# Interface mutations in a minibinder for a hydrogenase maturation protease

A helical leucine, with a glutamate beside it and a lysine one turn away, marked the site studied on the target, a hydrogenase maturation protease from Bacteroidota. All structures and outcomes described here were computed rather than measured.

Target sequence: MLSPLSKLLNNPPGEILFVGIGNILRSDDGVGVYISNHIRPSEFISSLTVETSIENYIGKINKSDPGILILIDCVDFGQKPGYIELVPADKLTDLTFHTHNISLKKISELFNMPVLILGIQPVNTSFGEELTPVIKKTASIVLNLINKG

Starting binder sequence: DDDDDDDEEDKKYKKELLKIIKKIVKKIAKTDLDEDLELFFNKILLAFAIFIDDVDDDMEDQYEIIKEALEGVMEEVEELDQ

Predicted structure:
């Protein structure tokens, strides 16, 4: 499932901006924030951690004008925990939990560049400040791929 | 059925209004606005996008009212660009 991300990293369409979305007080719902906080910037890679407030960053993101926007968030795919998929935002169904009061599909319509969702299936999103071992392993795999440069 | 025909027409109107919203978002990104004004306008446009998607009534009647409101937002952004 990470082959599309690897292809993108090898042939970037300009800057890739990774955006970390999630609630760090809700166990695996913090995975997007964890990943964005551990991305090392490089020539074509940058990151922004927005937690639960992505709507406050529409202007900042559009003015920075990256070639592509990748939103990292916890998504219910109906798959086993740790499942990960890179999905175009305009093809996202209503299967995404409203973890932040606003649908990612809806807010993605206000960004001026192509938007992909890097979705990660959680073990749980109960109260808690730590990722489960399964999701922490998934995050490490993603980070090894992104930071490989 | 009349319900199916209304859904297709409403979808067309909603698509046109979203197009206007995206045009304004692009104008804001190219305008040197104060950060607080930029945030304000983008949040208003997001609120419009959410509202438009939630309209269940005959969209034809709402279309002109919403379009005029959005054009007013565009005019305000254009005034601040000068």
């Amino acid at each position: 499932m990470l082959s599309p991300l690897s292809k993108l990293l090898n042939n970037p369409p300009g800057e890739i901006l990774f955006v970390g979305i999630g609630n760090i007080l809700r166990s695996d719902d913090g995975v997007g924030v964890y990943i964005s906080n551990h991305i090392r910037p490089s020539e074509f890679i940058s990151s922004l951690t927005v937690e639960t407030s992505i709507e406050n960053y529409i202007g900042k993101i559009n003015k920075s004008d990256p070639g592509i926007l990748i939103l990292i968030d916890c998504v219910d795919f109906g798959q086993k925990p740790g499942y990960i998929e890179l999905v175009p935002a305009d093809k996202l169904t209503d299967l995404t939990f409203h973890t932040h009061n606003i649908s990612l599909k809806k807010i993605s319509e206000l960004f001026n560049m192509p938007v992909l969702i890097l979705g990660i299936q959680p073990v749980n999103t109960s109260f808690g400040e730590e990722l489960t071992p399964v999701i922490k392993k998934t995050a490490s795999i993603v980070l090894n791929l992104i930071n490989k440069g | 059925d009349d319900d199916d025909d209304d859904d297709e027409e409403d979808k067309k109107y909603k698509k046109e209004l979203l197009k206007i919203i995206k045009k304004i978002v692009k104008k804001i990104a190219k305008t040197d606005l104060d950060e607080d004004l930029e945030l304000f306008f983008n949040k208003i446009l997001l609120a419009f996008a959410i509202f438009i998607d939630d309209v269940d009534d005959d969209m034809e009647d709402q279309y002109e009212i919403i379009k005029e409101a959005l054009e007013g937002v565009m005019e305000e952004v254009e005034e601040l660009d000068q």

That leucine, target Leu110, met Ile21 and Val25 from helix 1 of the 82-residue binder and Leu46 from helix 2. Each trial was compared with the working design, the best sequence found up to that point.

## Trial 1. V25W/A29V/D53Q

With V25W/A29V/D53Q, the binder was predicted to fall far behind the working design. Binder Val25 had rested on target Leu110 and Ala29 on target Asn62, while Asp53 had formed a salt bridge with target Lys106. The variant could not be placed reliably, so crowding by tryptophan and loss of the charge pair remained only possible causes.

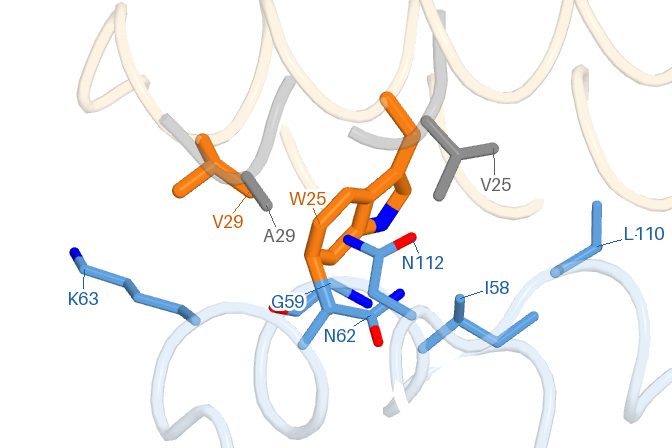
V25W/A29V near target Asn62, Lys63 and Leu110, with old side chains gray, new ones orange and target residues blue. The close-ups each come from a single predicted structure, whose polar contacts are dashed; the text counts only contacts that most of the models share.

## Trial 2. L18K/K43E/A49P

When L18K/K43E/A49P was modeled, the complex was greatly destabilized and had no dependable arrangement. Binder Leu18 had packed against target Glu109, and binder Lys43 had hydrogen-bonded to target Asn56. Binder Ala49 had scarcely reached the target, but proline, which lacks an amide hydrogen, may have disrupted helix 2.

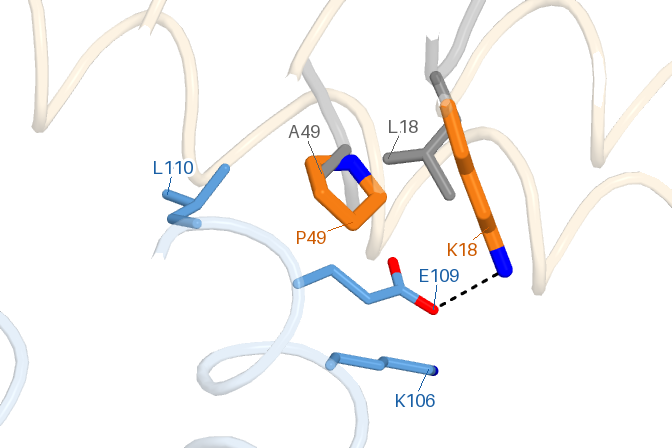
L18K/A49P beside target Lys106, Glu109 and Leu110.

## Trial 3. K26Y/I28W/I50D

K26Y/I28W/I50D appeared to hurt predicted binding severely. The original binder residues had only grazed target Asn112, Lys63 and Lys106, respectively. These faint contacts did not explain the loss, and the variant gave no trustworthy structure to inspect.

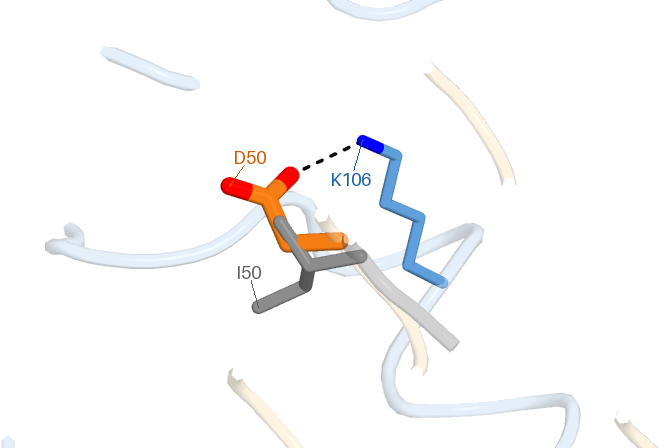
I50D beside target Lys106.

## Trial 4. E38K/L39D

Examined in silico, E38K/L39D looked like a major step backward. Binder Glu38 had paired with target Lys63, and binder Leu39 had lain against target Asn56. The new contacts were unresolved, but lysine would be expected to repel target Lys63, and aspartate offered little nonpolar surface for packing.

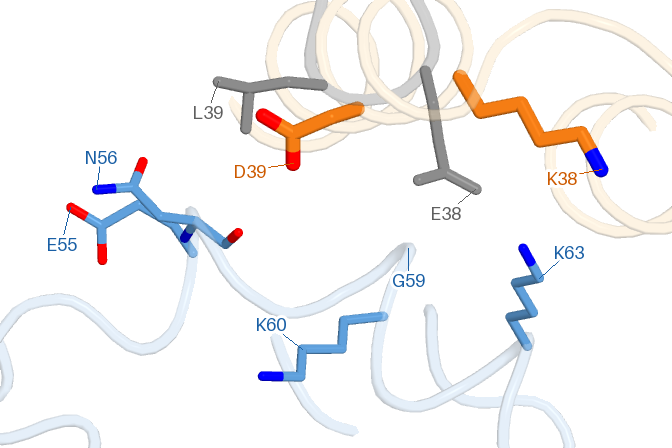
E38K/L39D near target Asn56, Gly59, Lys60 and Lys63.

## Trial 5. I28L/E38R/L45V

Given I28L/E38R/L45V, the binder was expected to bind far worse. Binder Ile28 and Leu45 had made only glancing contact with target Lys63 and Leu110, respectively. Although no reliable complex emerged, the charge reversal at binder position 38 was again a plausible contributor, since arginine cannot form a salt bridge with lysine.

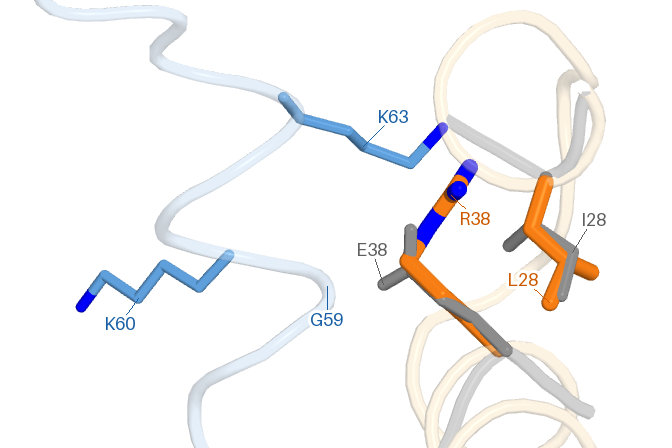
I28L/E38R, laid onto the earlier design's pose, near target Gly59, Lys60 and Lys63.

## Trial 6. V25Q/D53Y

Against V25Q/D53Y, the working design remained by far the better predicted binder. Glutamine introduced a polar amide where binder Val25 had covered target Leu110, and tyrosine removed the negative charge facing target Lys106. Either could have mattered, and the variant's placement was too uncertain to distinguish them.

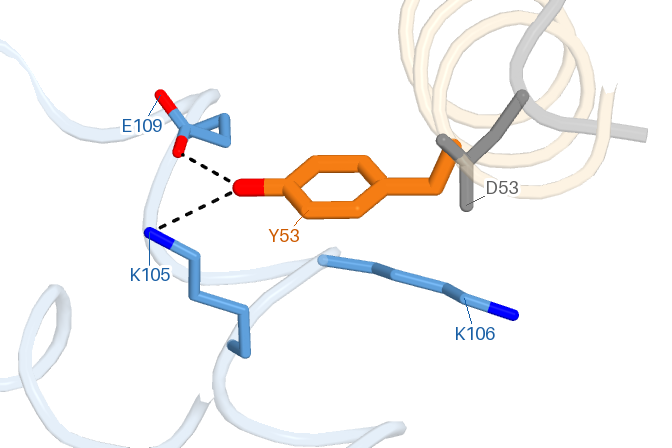
D53Y near target Lys105, Lys106 and Glu109.

## Trial 7. K26M/N42G

Modeling K26M/N42G strongly destabilized the complex, leaving its geometry undefined. Binder Lys26 had merely brushed target Asn112, whereas binder Asn42 had packed against target Ile58. Glycine removed that side chain and may also have loosened helix 2. The starting sequence remained the working design.

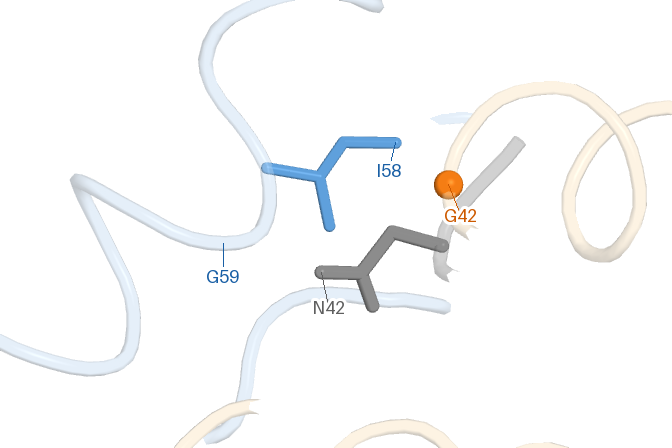
N42G beside target Ile58 and Gly59.

## Trial 8. A29S/L39I

A29S/L39I seemed to help predicted binding and was carried forward. Binder position 29 exchanged packing against target Asn62 for a hydrogen bond to target Asn112, an interaction well suited to serine's small hydroxyl. Binder Ile39 touched target Asn56 more lightly than leucine had. The hydrogen bond was the likelier source of the gain, although neither mutation was tested alone.

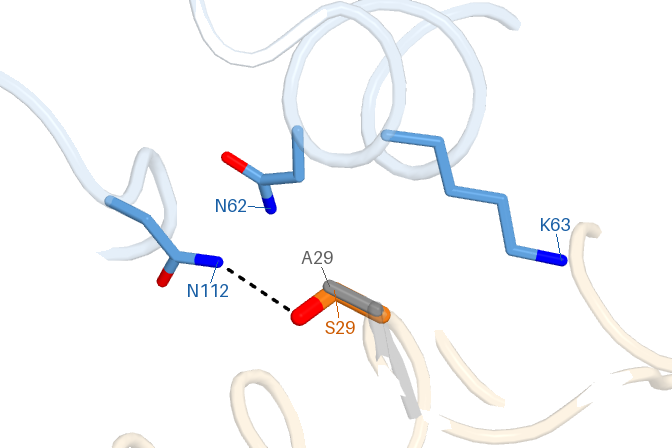
A29S near target Asn62, Lys63 and Asn112.

## Trial 9. L18K/I39S/N42E

Computationally, L18K/I39S/N42E amounted to a steep downgrade. Binder Leu18 and Ile39 had been in light contact with target Glu109 and Asn56, and binder Asn42 had leaned on target Ile58. Placing a carboxylate against that hydrophobic residue may have been costly, but no credible bound structure was available to confirm this.

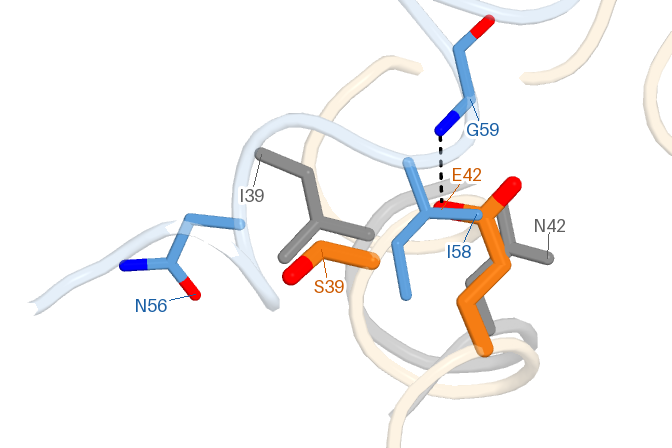
I39S/N42E near target Asn56, Ile58 and Gly59.

## Trial 10. L46V/D53N

A binder carrying L46V/D53N was predicted to bind much more weakly. Binder Leu46 had spanned target Ile102, Ile107 and Leu110, a hydrophobic cluster that the shorter valine would probably fill poorly. Asparagine kept the shape of binder Asp53 but lacked its charge for target Lys106. The variant's own contacts could not be established.

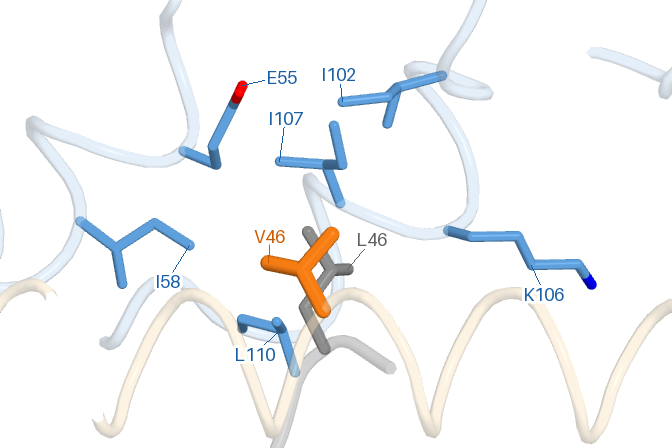
L46V among target Ile58, Ile102, Ile107 and Leu110.

## Trial 11. I28L/L33F/K43Q

I28L/L33F/K43Q left the working design as the better predicted binder. Binder positions 28 and 33 still only skimmed target Lys63, and binder Gln43 kept the hydrogen bond to target Asn56. The contacts therefore did not account for the decline.

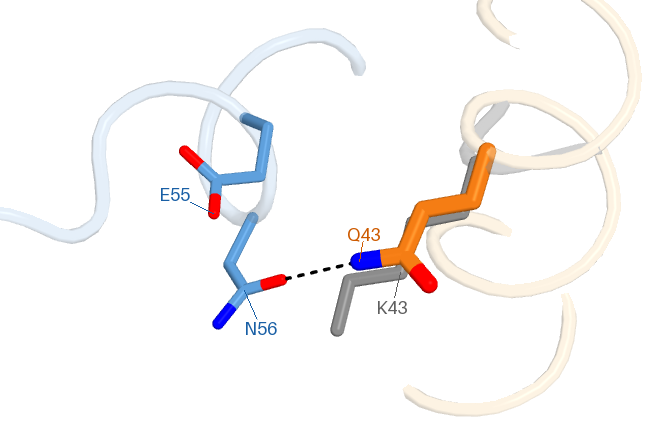
K43Q beside target Glu55 and Asn56.

## Trial 12. L18M/N42Y/A49V

When L18M/N42Y/A49V was modeled, the complex was greatly stabilized, and all three mutations entered the working design. Binder Tyr42 retained the contact with target Ile58, extended over target Gly59 and hydrogen-bonded to target Asn62. A helical glycine leaves an open surface that can suit a flat ring.

Binder Met18 and Val49 turned marginal contacts into packing against target Glu109 and Lys106, respectively. Elsewhere, binder Lys22 traded packing for a salt bridge with target Glu109, and binder Leu45 settled onto target Leu110. The gain could not be assigned to any single mutation.

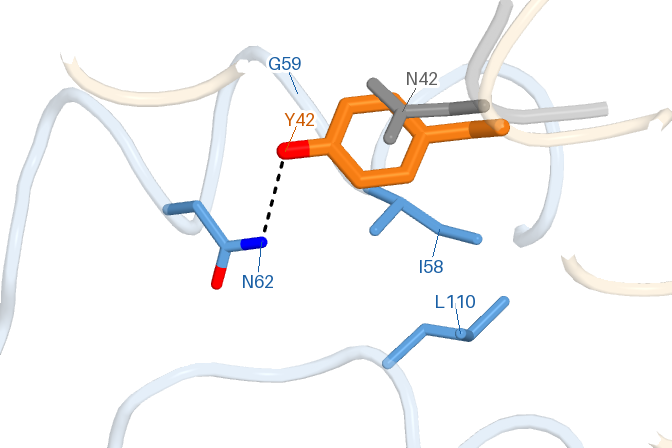
N42Y near target Ile58, Gly59, Asn62 and Leu110.

## Trial 13. D32N/E38Q/K43M

D32N/E38Q/K43M appeared to weaken modeled binding. Binder Gln38 lost the salt bridge to target Lys63 and most of its contact with target Gly59, while binder Asn32 made no steady contact. Binder Met43 packed against target Glu55 instead of hydrogen-bonding to target Asn56. Binder Leu46 gained target Lys106, but binder Leu45 lost its packing on target Leu110. The lost interactions plausibly outweighed the new ones.

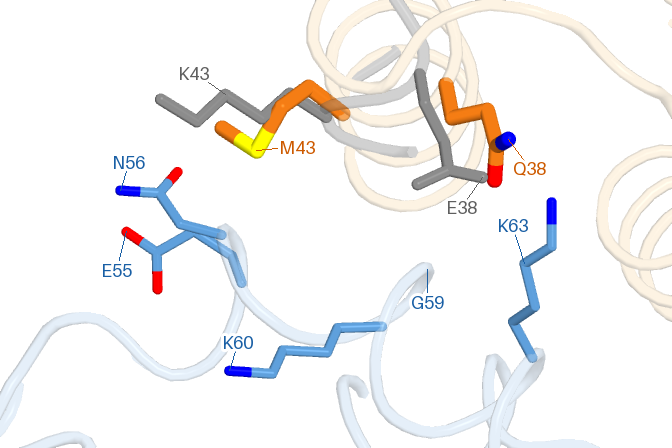
E38Q/K43M near target Glu55, Asn56, Gly59 and Lys63.

## Trial 14. D32W/E38L/V49A

In silico, D32W/E38L/V49A looked far inferior. Binder Leu38 packed against target Gly59 and Lys63 but could not pair with the lysine's charge. Binder Trp32 stayed peripheral, and binder Ala49 still met target Lys106. The salt bridge from binder Lys22 and the packing of binder Leu45 also disappeared, suggesting that the damage extended beyond the mutated positions.

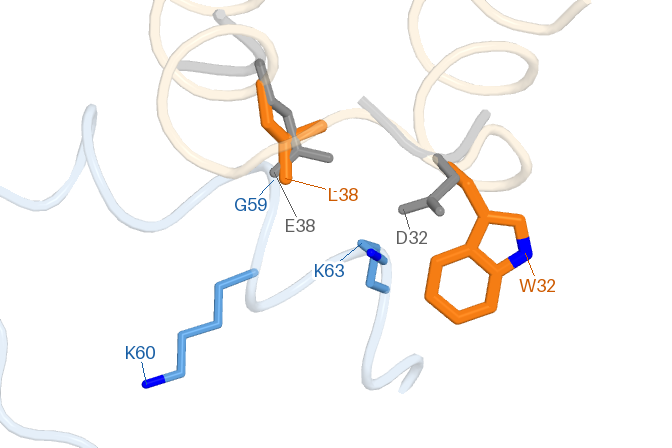
D32W/E38L near target Gly59, Lys60 and Lys63.

## Trial 15. L33E/E38K/D53S

With L33E/E38K/D53S, much poorer binding was expected. Neither Glu33 nor Lys38 of the binder held a steady contact, and binder Ser53 offered target Lys106 a hydrogen bond in place of a salt bridge. Binder Thr31 lost its backbone hydrogen bond to target Lys63, and binder Leu45 its packing. Depriving both target lysines of their acidic partners probably contributed.

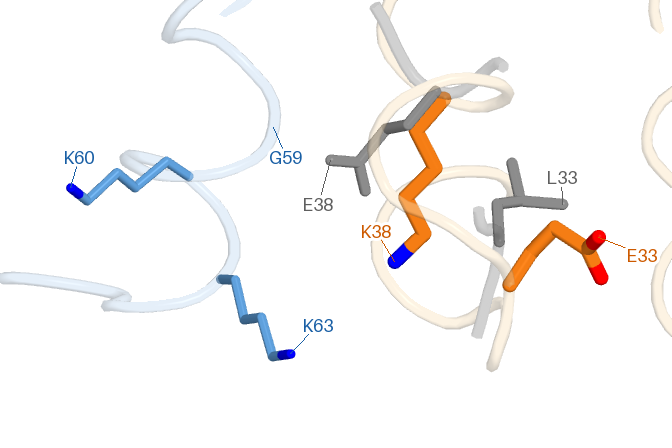
L33E/E38K near target Gly59, Lys60 and Lys63.

## Trial 16. S29N/Y42L

S29N/Y42L was predicted roughly to match the working design and was not adopted. Binder Leu42 kept only target Ile58, and binder Leu45 no longer packed against target Leu110. Binder Asn29 gave up target Asn112 but lay against target Asn62 and formed backbone-mediated hydrogen bonds with target Lys63. These gains may have offset the loss of the tyrosine.

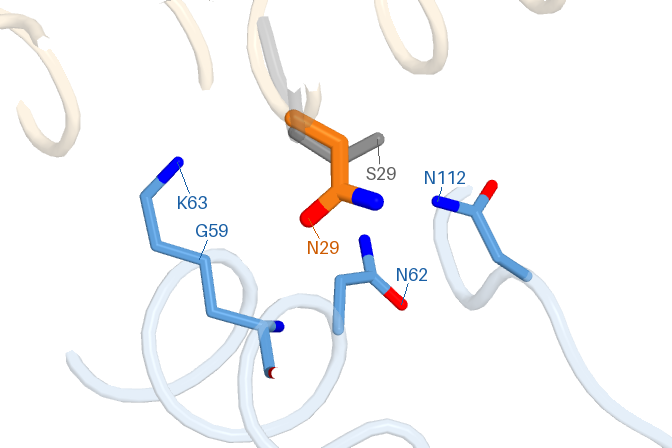
S29N near target Gly59, Asn62, Lys63 and Asn112.

## Trial 17. S29Y/Y42V

S29Y/Y42V sharply destabilized the modeled complex. Binder Tyr29 spread over target Asn62, Lys63 and Asn112 without serine's hydrogen bond, and binder Val42 reached only target Ile58. The backbone hydrogen bond of binder Thr31 and the packing of binder Leu45 were also lost. Here, added bulk apparently failed to compensate for a smaller residue at binder position 42.

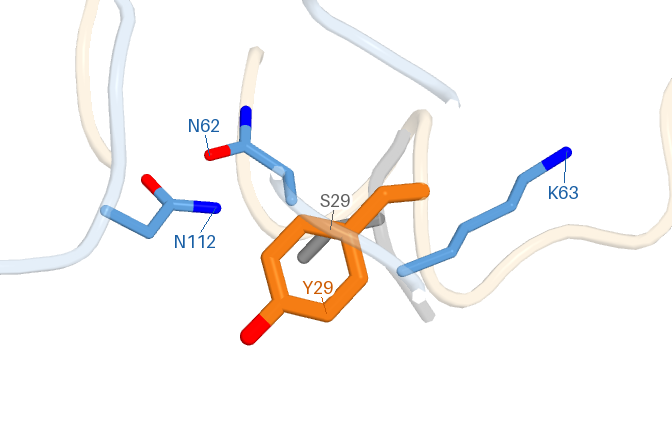
S29Y near target Asn62, Lys63 and Asn112.

## The final design and the target's preferences

The best design combined A29S/L39I with L18M/N42Y/A49V. It was predicted to bind far better than the starting sequence, and its interface was modeled with confidence.

Final binder sequence: DDDDDDDEEDKKYKKELMKIIKKIVKKISKTDLDEDLEIFFYKILLAFVIFIDDVDDDMEDQYEIIKEALEGVMEEVEELDQ

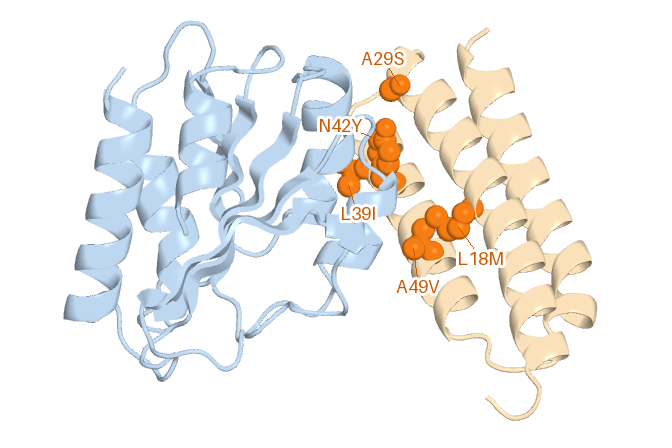
The final complex, with the target pale blue, the binder pale orange and side chains that differ from the start as orange spheres.

The predictions favored a nonpolar center, with binder Val25, Leu45 and Leu46 covering target Leu110 and the last also reaching target Ile102 and Ile107. Beside it, they favored binder Tyr42 across target Ile58, Gly59 and Asn62, together with a small hydrogen-bonding residue at binder position 29. Leucine at 42 served about as well when paired with asparagine at 29.

At the rim, the favored design matched charges: binder Glu38 with target Lys63, binder Asp53 with target Lys106, and binder Lys22 with target Glu109. Binder Met18, Ile39, Val49 and Ile50 added nonpolar packing, while binder Lys43 and the Thr31 backbone supplied hydrogen bonds. The predictions disfavored variants that removed the acid at binder position 38 or 53, shortened Leu46, made position 25 bulky or polar, or put proline or glycine into helix 2. Because mutations always came in groups, these preferences for individual positions remained inferences.